# Side-chain changes in a nanobody against a plant oxidoreductase

Target sequence: ALYQSEEPLGAAIADALRAGAIRSRDELFITSKLWCSDAHPHLVLSALQKTLRNLQLEYLDLYLVHWPVSTRPGKYELPPAKEDLLPIDMSEVWRAMEECHALGLTKSIGVSNLSSKKLETLLSVAKIPPAVNQVEVNPLWQQQKLREFCVAKGIQVCAYSPLGAKGTHWGQNWVMDCGVLKEIAAAKGKTLAQICLRWVYEQGDCVLVKSFNEERMVENLDILDWELSDEDKHKIGQIPQRKGFPGYDFVSDDGPYKSTEELWDGEIK

Starting nanobody (VHH) sequence: QVQLVETGGGLVQPGGSLRLSCTASGFDPFSPLMTWYRQAPGKQRELVAVINIVTGRQNYTDSVRGRFTISRDNTKNMVYLQMNSLKPEDTAVYYCNVTIPSSWGQGTQVTVSS

Predicted structure:
């Protein structure tokens, strides 16, 4: 299910190259993620090869372990069935990711949705440290402690849902309803999207998304030639924090995580 | 493509200082993490210092904290590593690295000996 969007994206990339809208593949930064049902050591390589076929690419720029959880192989429904949740063998999955990197199938490897504790455990066995931890980051879930841990370890935090999660079954979009952000946007004559993206940029977080035009799209939102004031930053820093993606789909009494507290090792509030 | 060139290595006596420089071309402002690593012969590369070039926030491995300082000059696309109070165990090839897309320089040798 999650991989079904790859074929249309691959066709779009091929068309853009054929039409000359993109001069070469190396102008693009393409990221993809290993889904939980493929998060088993013997399945990682074949999952990446399938992704490359679907995208019509020879390599990815970044390949991420999507969640620190596995599900039964061959099951791709969303959300995963609770009875299909399995503990991930992260050490061996990561070794398979390192092999994919050594084969040149991806230029960088990383993780998504890992707590500081899970990252520390991964780093203890990794030969190639994760380049990225992609997590929810926005003004209502600012992630200061996780960011500090990641920077100290040379891991780039990359934000997902910088504008909040609208319409997904994993989260709610508290960002678009935030009065503090609306007031700042109005006072500066900017959109909510501009305020949120500028704030993420000012935290030093990566706002990379797979697309041949994403860096150009961020520049077209006009976020690089102005800044948040000290007062703006203070107000944003005082926003009550609420995680939009707590990961309820990966919690069950019979699975590897009995609560969102266990999934995030306490980094949930 | 990001290209990285390290300079400033050399031979120095214990207690001495060196300043390493890393020139980056093709720099991506949206992936701002830059790192110095070092590798002694027969050892694995180890992280030495890291800087976020947008925020200026930095961190260090414990063995160099208080002795090494990472800094940036964004107008010149340069990152520096000031190394003070050098010890023989600091002897290594020093590499600068951009985290994504991952890119490494050729390295610069630092040798601390009497």
């Amino acid at each position: 299910a999650l991989y079904q969007s790859e074929e249309p994206l691959g066709a779009a990339i091929a068309d853009a190259l054929r039409a000359g809208a993109i001069r070469s593949r190396d102008e693009l930064f393409i990221t993809s993620k290993l889904w939980c049902s493929d998060a088993h050591p013997h399945l990682v390589l074949s999952a990446l090869q399938k992704t490359l076929r679907n995208l019509q690419l020879e390599y990815l720029d970044l390949y991420l372990v999507h969640w620190p959880v596995s599900t039964r192989p061959g099951k791709y429904e969303l959300p995963p069935a609770k009875e299909d949740l399995l503990p991930i063998d992260m050490s061996e999955v990561w070794r398979a990711m390192e092999e994919c990197h050594a084969l040149g199938l991806t230029k960088s490897i990383g993780v998504s949705n890992l707590s500081s504790k899970k990252l520390e455990t991964l780093l203890s066995v990794a030969k190639i440290p994760p380049a990225v931890n992609q997590v929810e980051v926005n003004p209502l879930w600012q992630q200061q402690k996780l960011r500090e841990f990641c920077v100290a370890k040379g891991i780039q935090v990359c934000a997902y849902s910088p504008l909040g999660a609208k319409g997904t079954h994993w989260g709610q979009n508290w960002v678009m309803d935030c009065g503090v952000l609306k007031e700042i946007a109005a006072a500066k004559g900017k959109t909510l999207a501009q305020i949120c993206l500028r704030w993420v940029y000012e935290q030093g977080d990566c706002v990379l998304v797979k697309s041949f035009n994403e860096e150009r799209m961020v520049e077209n939102l006009d976020i690089l030639d102005w800044e948040l004031s000290d007062e703006d930053k203070h107000k944003i820093g005082q926003i009550p924090q609420r995680k939009g993606f707590p990961g309820y789909d990966f919690v069950s009494d019979d699975g590897p995580y009995k609560s969102t507290e266990e999934l995030w090792d306490g980094e949930i509030k | 493509q990001v290209q990285l060139v390290e300079t400033g290595g050399g031979l120095v006596q214990p207690g001495g200082s060196l300043r390493l420089s890393c020139t980056a071309s093709g720099f991506d402002p949206f992936s701002p993490l830059m790192t110095w690593y070092r590798q002694a012969p027969g050892k694995q590369r180890e992280l030495v210092a890291v800087i976020n070039i947008v925020t200026g926030r930095q961190n260090y491995t414990d063995s160099v904290r208080g002795r090494f300082t990472i800094s940036r000059d964004n107008t010149k696309n340069m990152v520096y590593l000031q190394m003070n109070s050098l010890k023989p165990e600091d002897t290594a090839v020093y590499y600068c690295n951009v985290t994504i897309p991952s890119s490494w320089g050729q390295g610069t040798q630092v040798t601390v000996s009497s």

The target is an NADP-dependent oxidoreductase domain-containing protein from flowering plants (Mesangiospermae), possibly a single domain of it. The binder's CDR1 and CDR2 loops cover the target's Val151 to Gln156 and Tyr201 to Gly204 stretches, while CDR3 rests on target Phe29, Ala131 and Val132. Numbering is sequential along each chain and follows no antibody scheme.

All structures and binding effects are computed estimates, not measurements. Each candidate is built on the reference, the best design so far, and compared with it.

## L33N and T55S

Swapping in L33N and T55S is predicted to weaken binding. Binder Leu33 lies against target Val151, Gly154, Ile155 and Gln156, whereas asparagine offers only a hydrogen bond to Gln156. Binder Ser55 merely grazes target Gln203, where threonine rested. Lost packing probably outweighs new hydrogen bonds from binder Arg57 to Gln203.

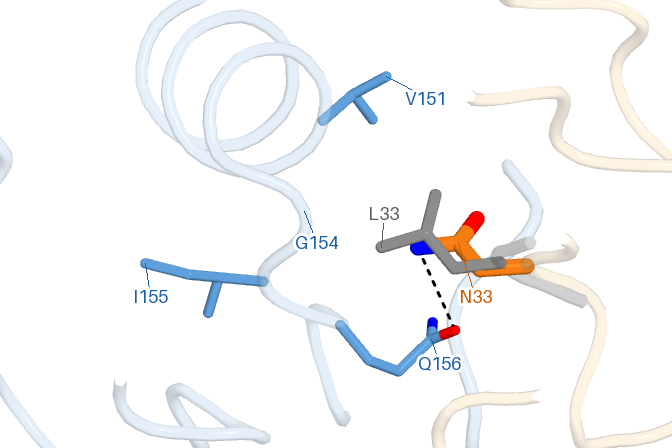
L33N, with the old side chain gray, the new one orange, and target Val151, Gly154, Ile155 and Gln156 blue. Only one of the repeated predictions is pictured each time, with dashes for its possible hydrogen bonds; the text counts only contacts that most of the models share.

## S31D and I100L

The expected consequence of S31D and I100L is weakened binding. Binder Asp31 loses serine's faint contacts. In CDR3, Leu100 keeps target Phe29 and Val132 and adds Cys206, but binder Thr99 leaves target Ala131. Either change could be responsible.

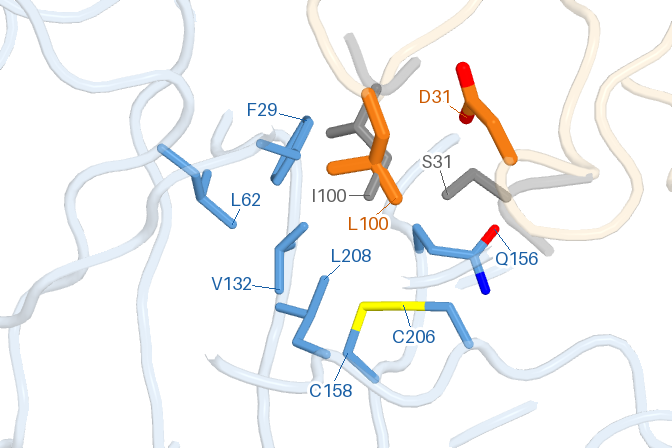
S31D and I100L with target Phe29, Val132, Gln156 and Cys206.

## N52L

N52L is a probable large impairment in the model. Binder Asn52, in CDR2, hydrogen-bonds to the backbone of target Gly204. Leucine cannot make that bond and settles against target Val151 as the binder shifts, suggesting that the amide helps position the loop.

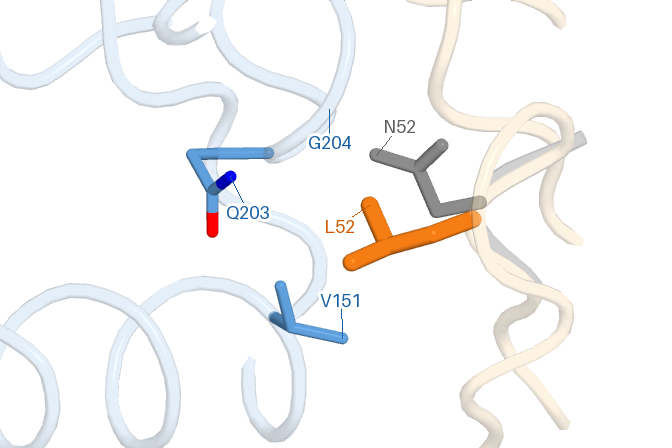
N52L with target Val151, Gln203 and Gly204.

## F30R

The F30R variant shows essentially unchanged predicted binding and is not kept. This CDR1 position trades ring packing against target Tyr201 and Val218 for a salt bridge to Glu215, apparently an even exchange.

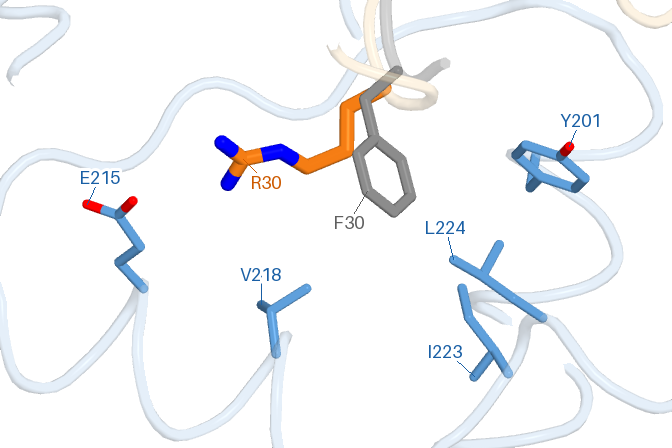
F30R with target Tyr201, Glu215 and Val218.

## L33V and S102Y

Following L33V and S102Y, modelled binding is reduced. In CDR3, Tyr102 replaces a glancing contact with packing against target His101, Ser108, Ile128 and Pro129. The binder's shorter Val33, however, misses target Val151 and Ile155, a loss that may outweigh the added surface.

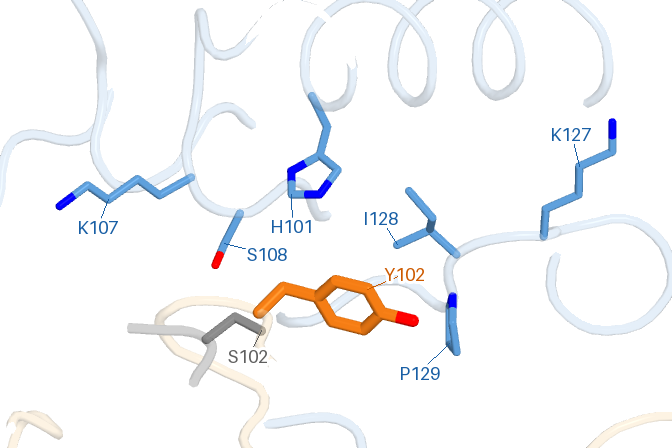
S102Y with target His101, Ser108, Ile128 and Pro129.

## L33N

Versus the reference, L33N alone is predicted to bind far worse. The backbone hydrogen bond to target Gln156 survives, but leucine's packing disappears, pointing to a need for nonpolar bulk. The milder loss alongside T55S hints that binder Ser55 partly compensates.

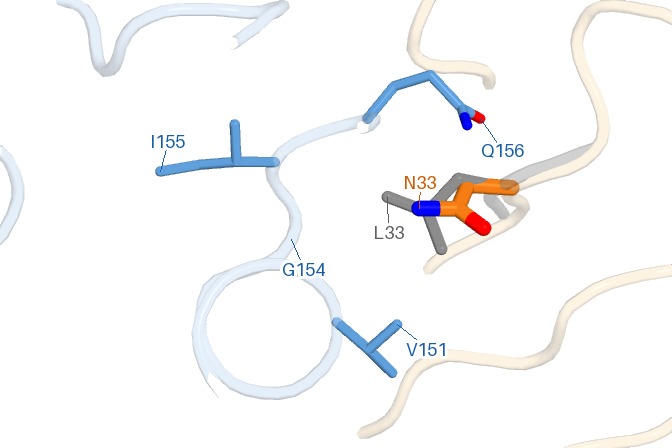
L33N with target Val151 and Gly154 to Gln156.

## P29S

Swapping in P29S is expected to leave an equally good binder, and the reference stands. Binder Pro29 skims target Tyr201, and serine skims Glu215 instead. Neither seems to contribute much.

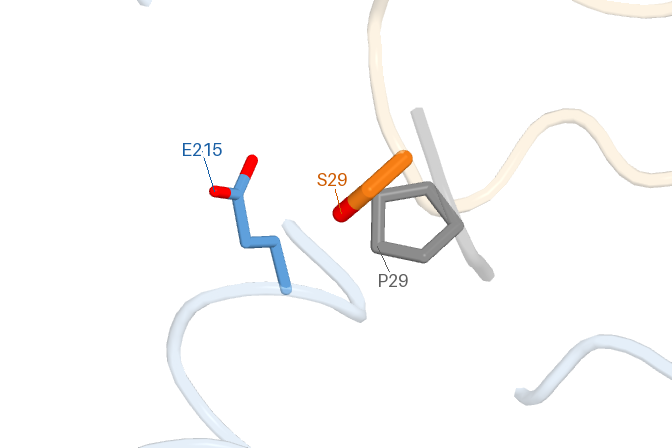
P29S with target Glu215.

## D28E

The computed consequence of D28E is preserved binding, and the change is not adopted. Binder Asp28 sits near the similarly negative target Glu215, while glutamate finds no lasting partner. Any repulsion relieved is presumably minor.

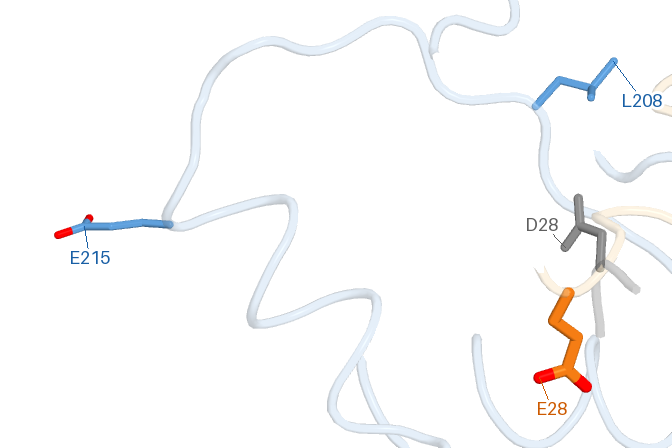
D28E with target Leu208 and Glu215.

## V50Y

V50Y is predicted to impair binding severely. Binder Val50, in CDR2, fits against Val151 on a target helix. With tyrosine the binder cannot be placed reliably, so crowding by the large ring is only a plausible explanation.

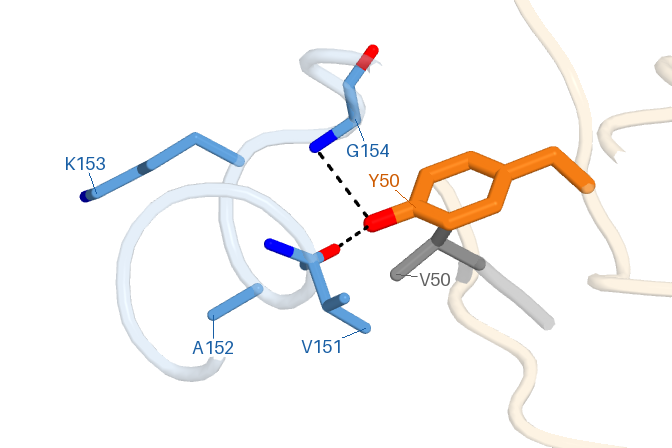
V50Y with target Val151 to Gly154.

## F30R and V54I

The variant with F30R and V54I shows about the same modelled binding and is set aside. Binder Arg30 again exchanges aromatic packing for a salt bridge to target Glu215. Binder Ile54 leans on target Tyr201 as valine does, with no evident benefit from its extra carbon.

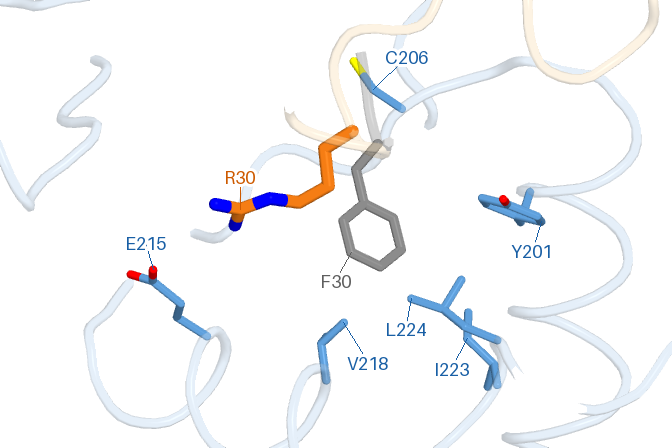
F30R with target Tyr201, Cys206, Glu215 and Val218.

## S31N and P32D

Following S31N and P32D, predicted binding is sharply reduced. Binder Pro32 rests on target Gly204 in the reference, but the candidate yields no trustworthy arrangement. A carboxylate may be unwelcome near target Asp205 and the surrounding backbone carbonyls, although neither change is tested alone.

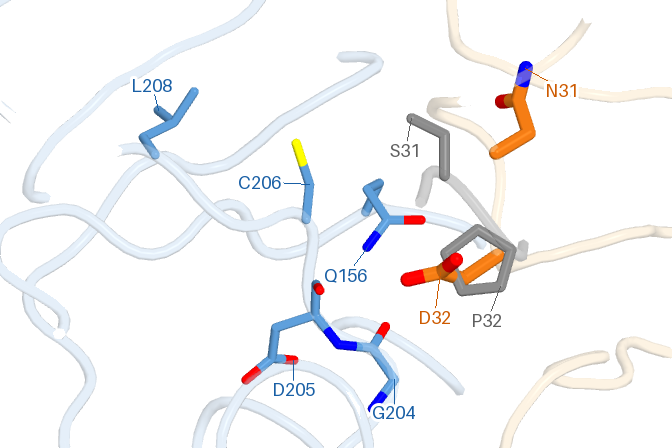
S31N and P32D with target Gln156, Gly204, Asp205 and Cys206.

## P32R

Versus the reference, P32R is predicted to bind better, and it is carried forward. Where proline meets only target Gly204, arginine also reaches Gln156, Tyr201, Asp205 and Cys206. It hydrogen-bonds to the Asp205 backbone and makes a backbone hydrogen bond with Gln156. Its length and hydrogen-bond donors probably suit this loop. Binder Phe30 also gains contact with target Leu208 and a backbone hydrogen bond to Gln156.

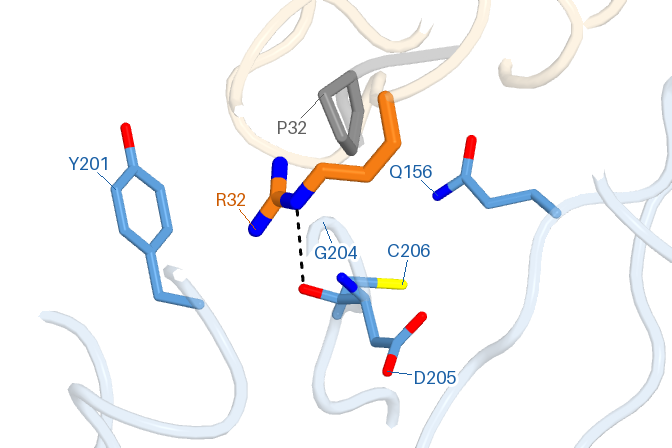
P32R with target Gln156, Tyr201 and Gly204 to Cys206.

## F30L and V54I

Swapping in F30L and V54I is expected to give a stronger binder, and both enter the reference. Binder Phe30 now lies against target Phe29 and Leu208; leucine keeps Phe29 and the backbone bond to Gln156. Binder Ile54 adds target Gly204 to its Tyr201 contact. The pair may fit better around binder Arg32, but neither change can be credited alone.

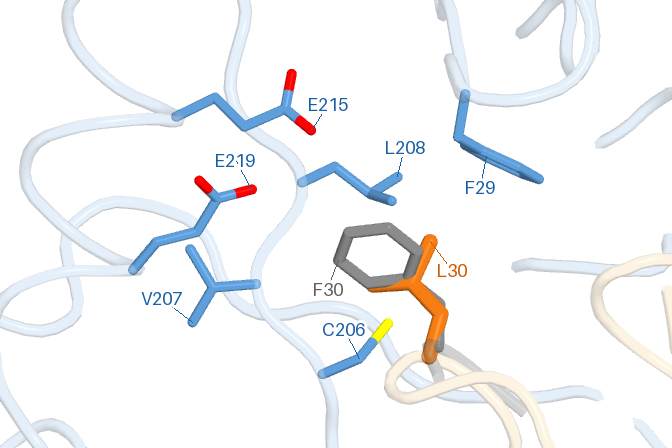
F30L with target Phe29, Cys206 and Leu208.

## L33F and R57Y

The predicted consequence of L33F and R57Y is greatly weakened binding. Binder Phe33 keeps leucine's partners, and Tyr57 meets target Val151 while removing a positive charge near target Arg147. Yet binder Arg32, Asn52 and Thr55 lose packing against target Tyr201, Gly204 and Gln203, respectively. One or both rings may lever the binder off that stretch.

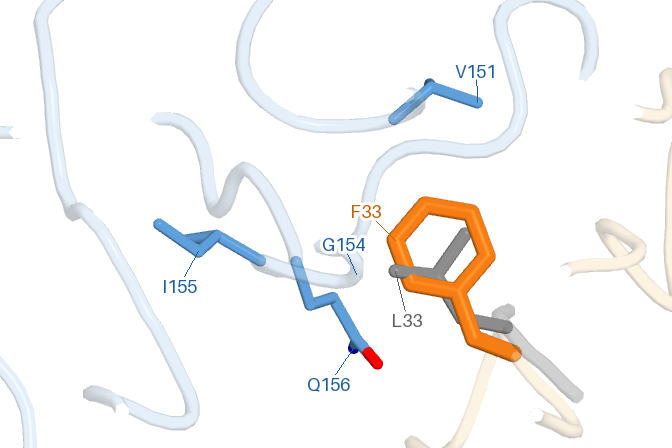
L33F with target Val151, Gly154, Ile155 and Gln156.

## L33S and T99M

L33S with T99M is a probable major setback for modelled binding. Binder Ser33 only brushes target Gln156, and binder Leu30 loses its backbone bond to that residue. In CDR3, Met99 keeps target Ala131 and adds a backbone hydrogen bond to Ser108, apparently too little to replace leucine's packing.

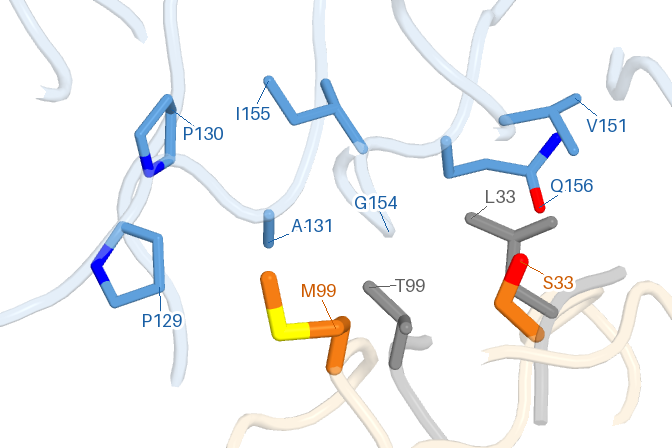
L33S and T99M with target Ala131, Val151, Ile155 and Gln156.

## I54V and I100L

The variant with I54V and I100L shows little difference in computed binding, so both isoleucines stay. Binder Val54 keeps target Tyr201 but loses Gly204, while binder Leu100 keeps target Phe29 and Val132 but loses Gln156. New contacts, including a hydrogen bond from binder Thr99 to Gln156, may compensate.

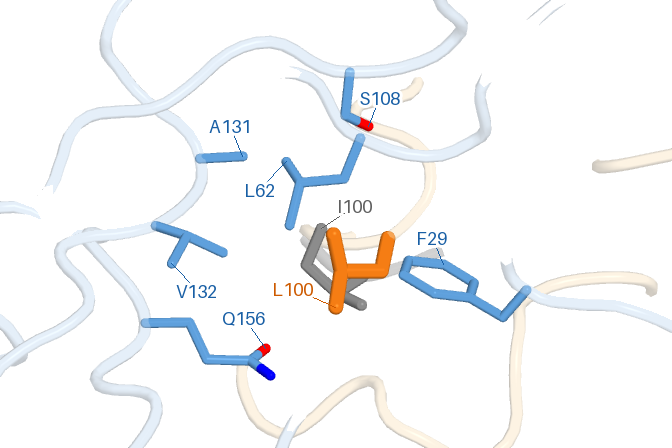
I100L with target Phe29, Val132 and Gln156.

## S31A and T55S

Following S31A and T55S, predicted binding is enhanced, and both changes are kept. Binder Ala31 gives up serine's marginal contact with target Gln156, and binder Ser55 rests on target Gln203 just as threonine does. These contacts do not explain the gain.

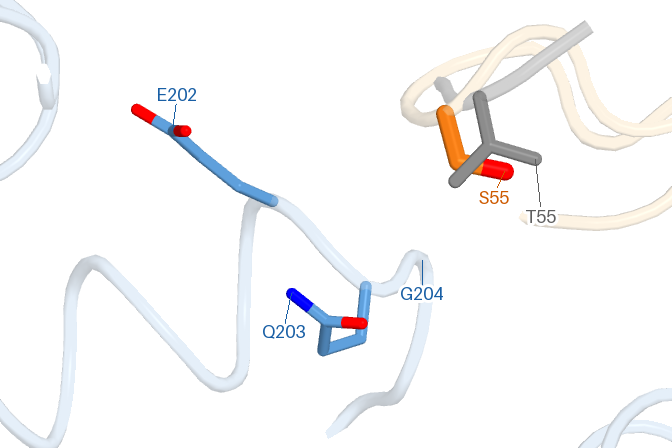
T55S with target Glu202, Gln203 and Gly204.

## F30L, S31A, P32R, V54I and T55S together

This last candidate is the best overall. Its interface is modelled with confidence, and it is predicted to bind far better than the starting nanobody.

Final sequence: QVQLVETGGGLVQPGGSLRLSCTASGFDPLARLMTWYRQAPGKQRELVAVINIISGRQNYTDSVRGRFTISRDNTKNMVYLQMNSLKPEDTAVYYCNVTIPSSWGQGTQVTVSS

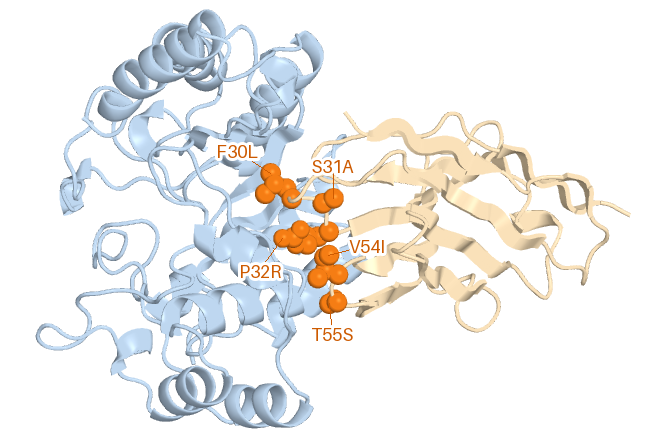
The final complex, with the target pale blue, the binder pale orange and side chains that differ from the start as orange spheres.

The predictions favor an interface built on binder positions 32, 33, 50 and 52. Arg32, the only change to help by itself, brings reach and hydrogen bonding to the target's Gly204 to Cys206 loop. Leu33 supplies aliphatic packing against target Val151 and Ile155, and every candidate replacing it fares worse. Compact Val50 also meets target Val151, while Asn52 offers an amide to the target's Gly204 backbone.

Around this core, the predictions favor aliphatic side chains at binder positions 30 and 100 against target Phe29, and at 54 against target Tyr201, along with the binder's small Ala31 and Ser55 as a pair. They disfavor tyrosine at binder position 50, leucine at 52, polar or shorter residues at 33 and, less certainly, aspartate at 31 or 32 and paired rings at 33 and 57. Extra CDR3 contacts do not appear to repay a disturbed core.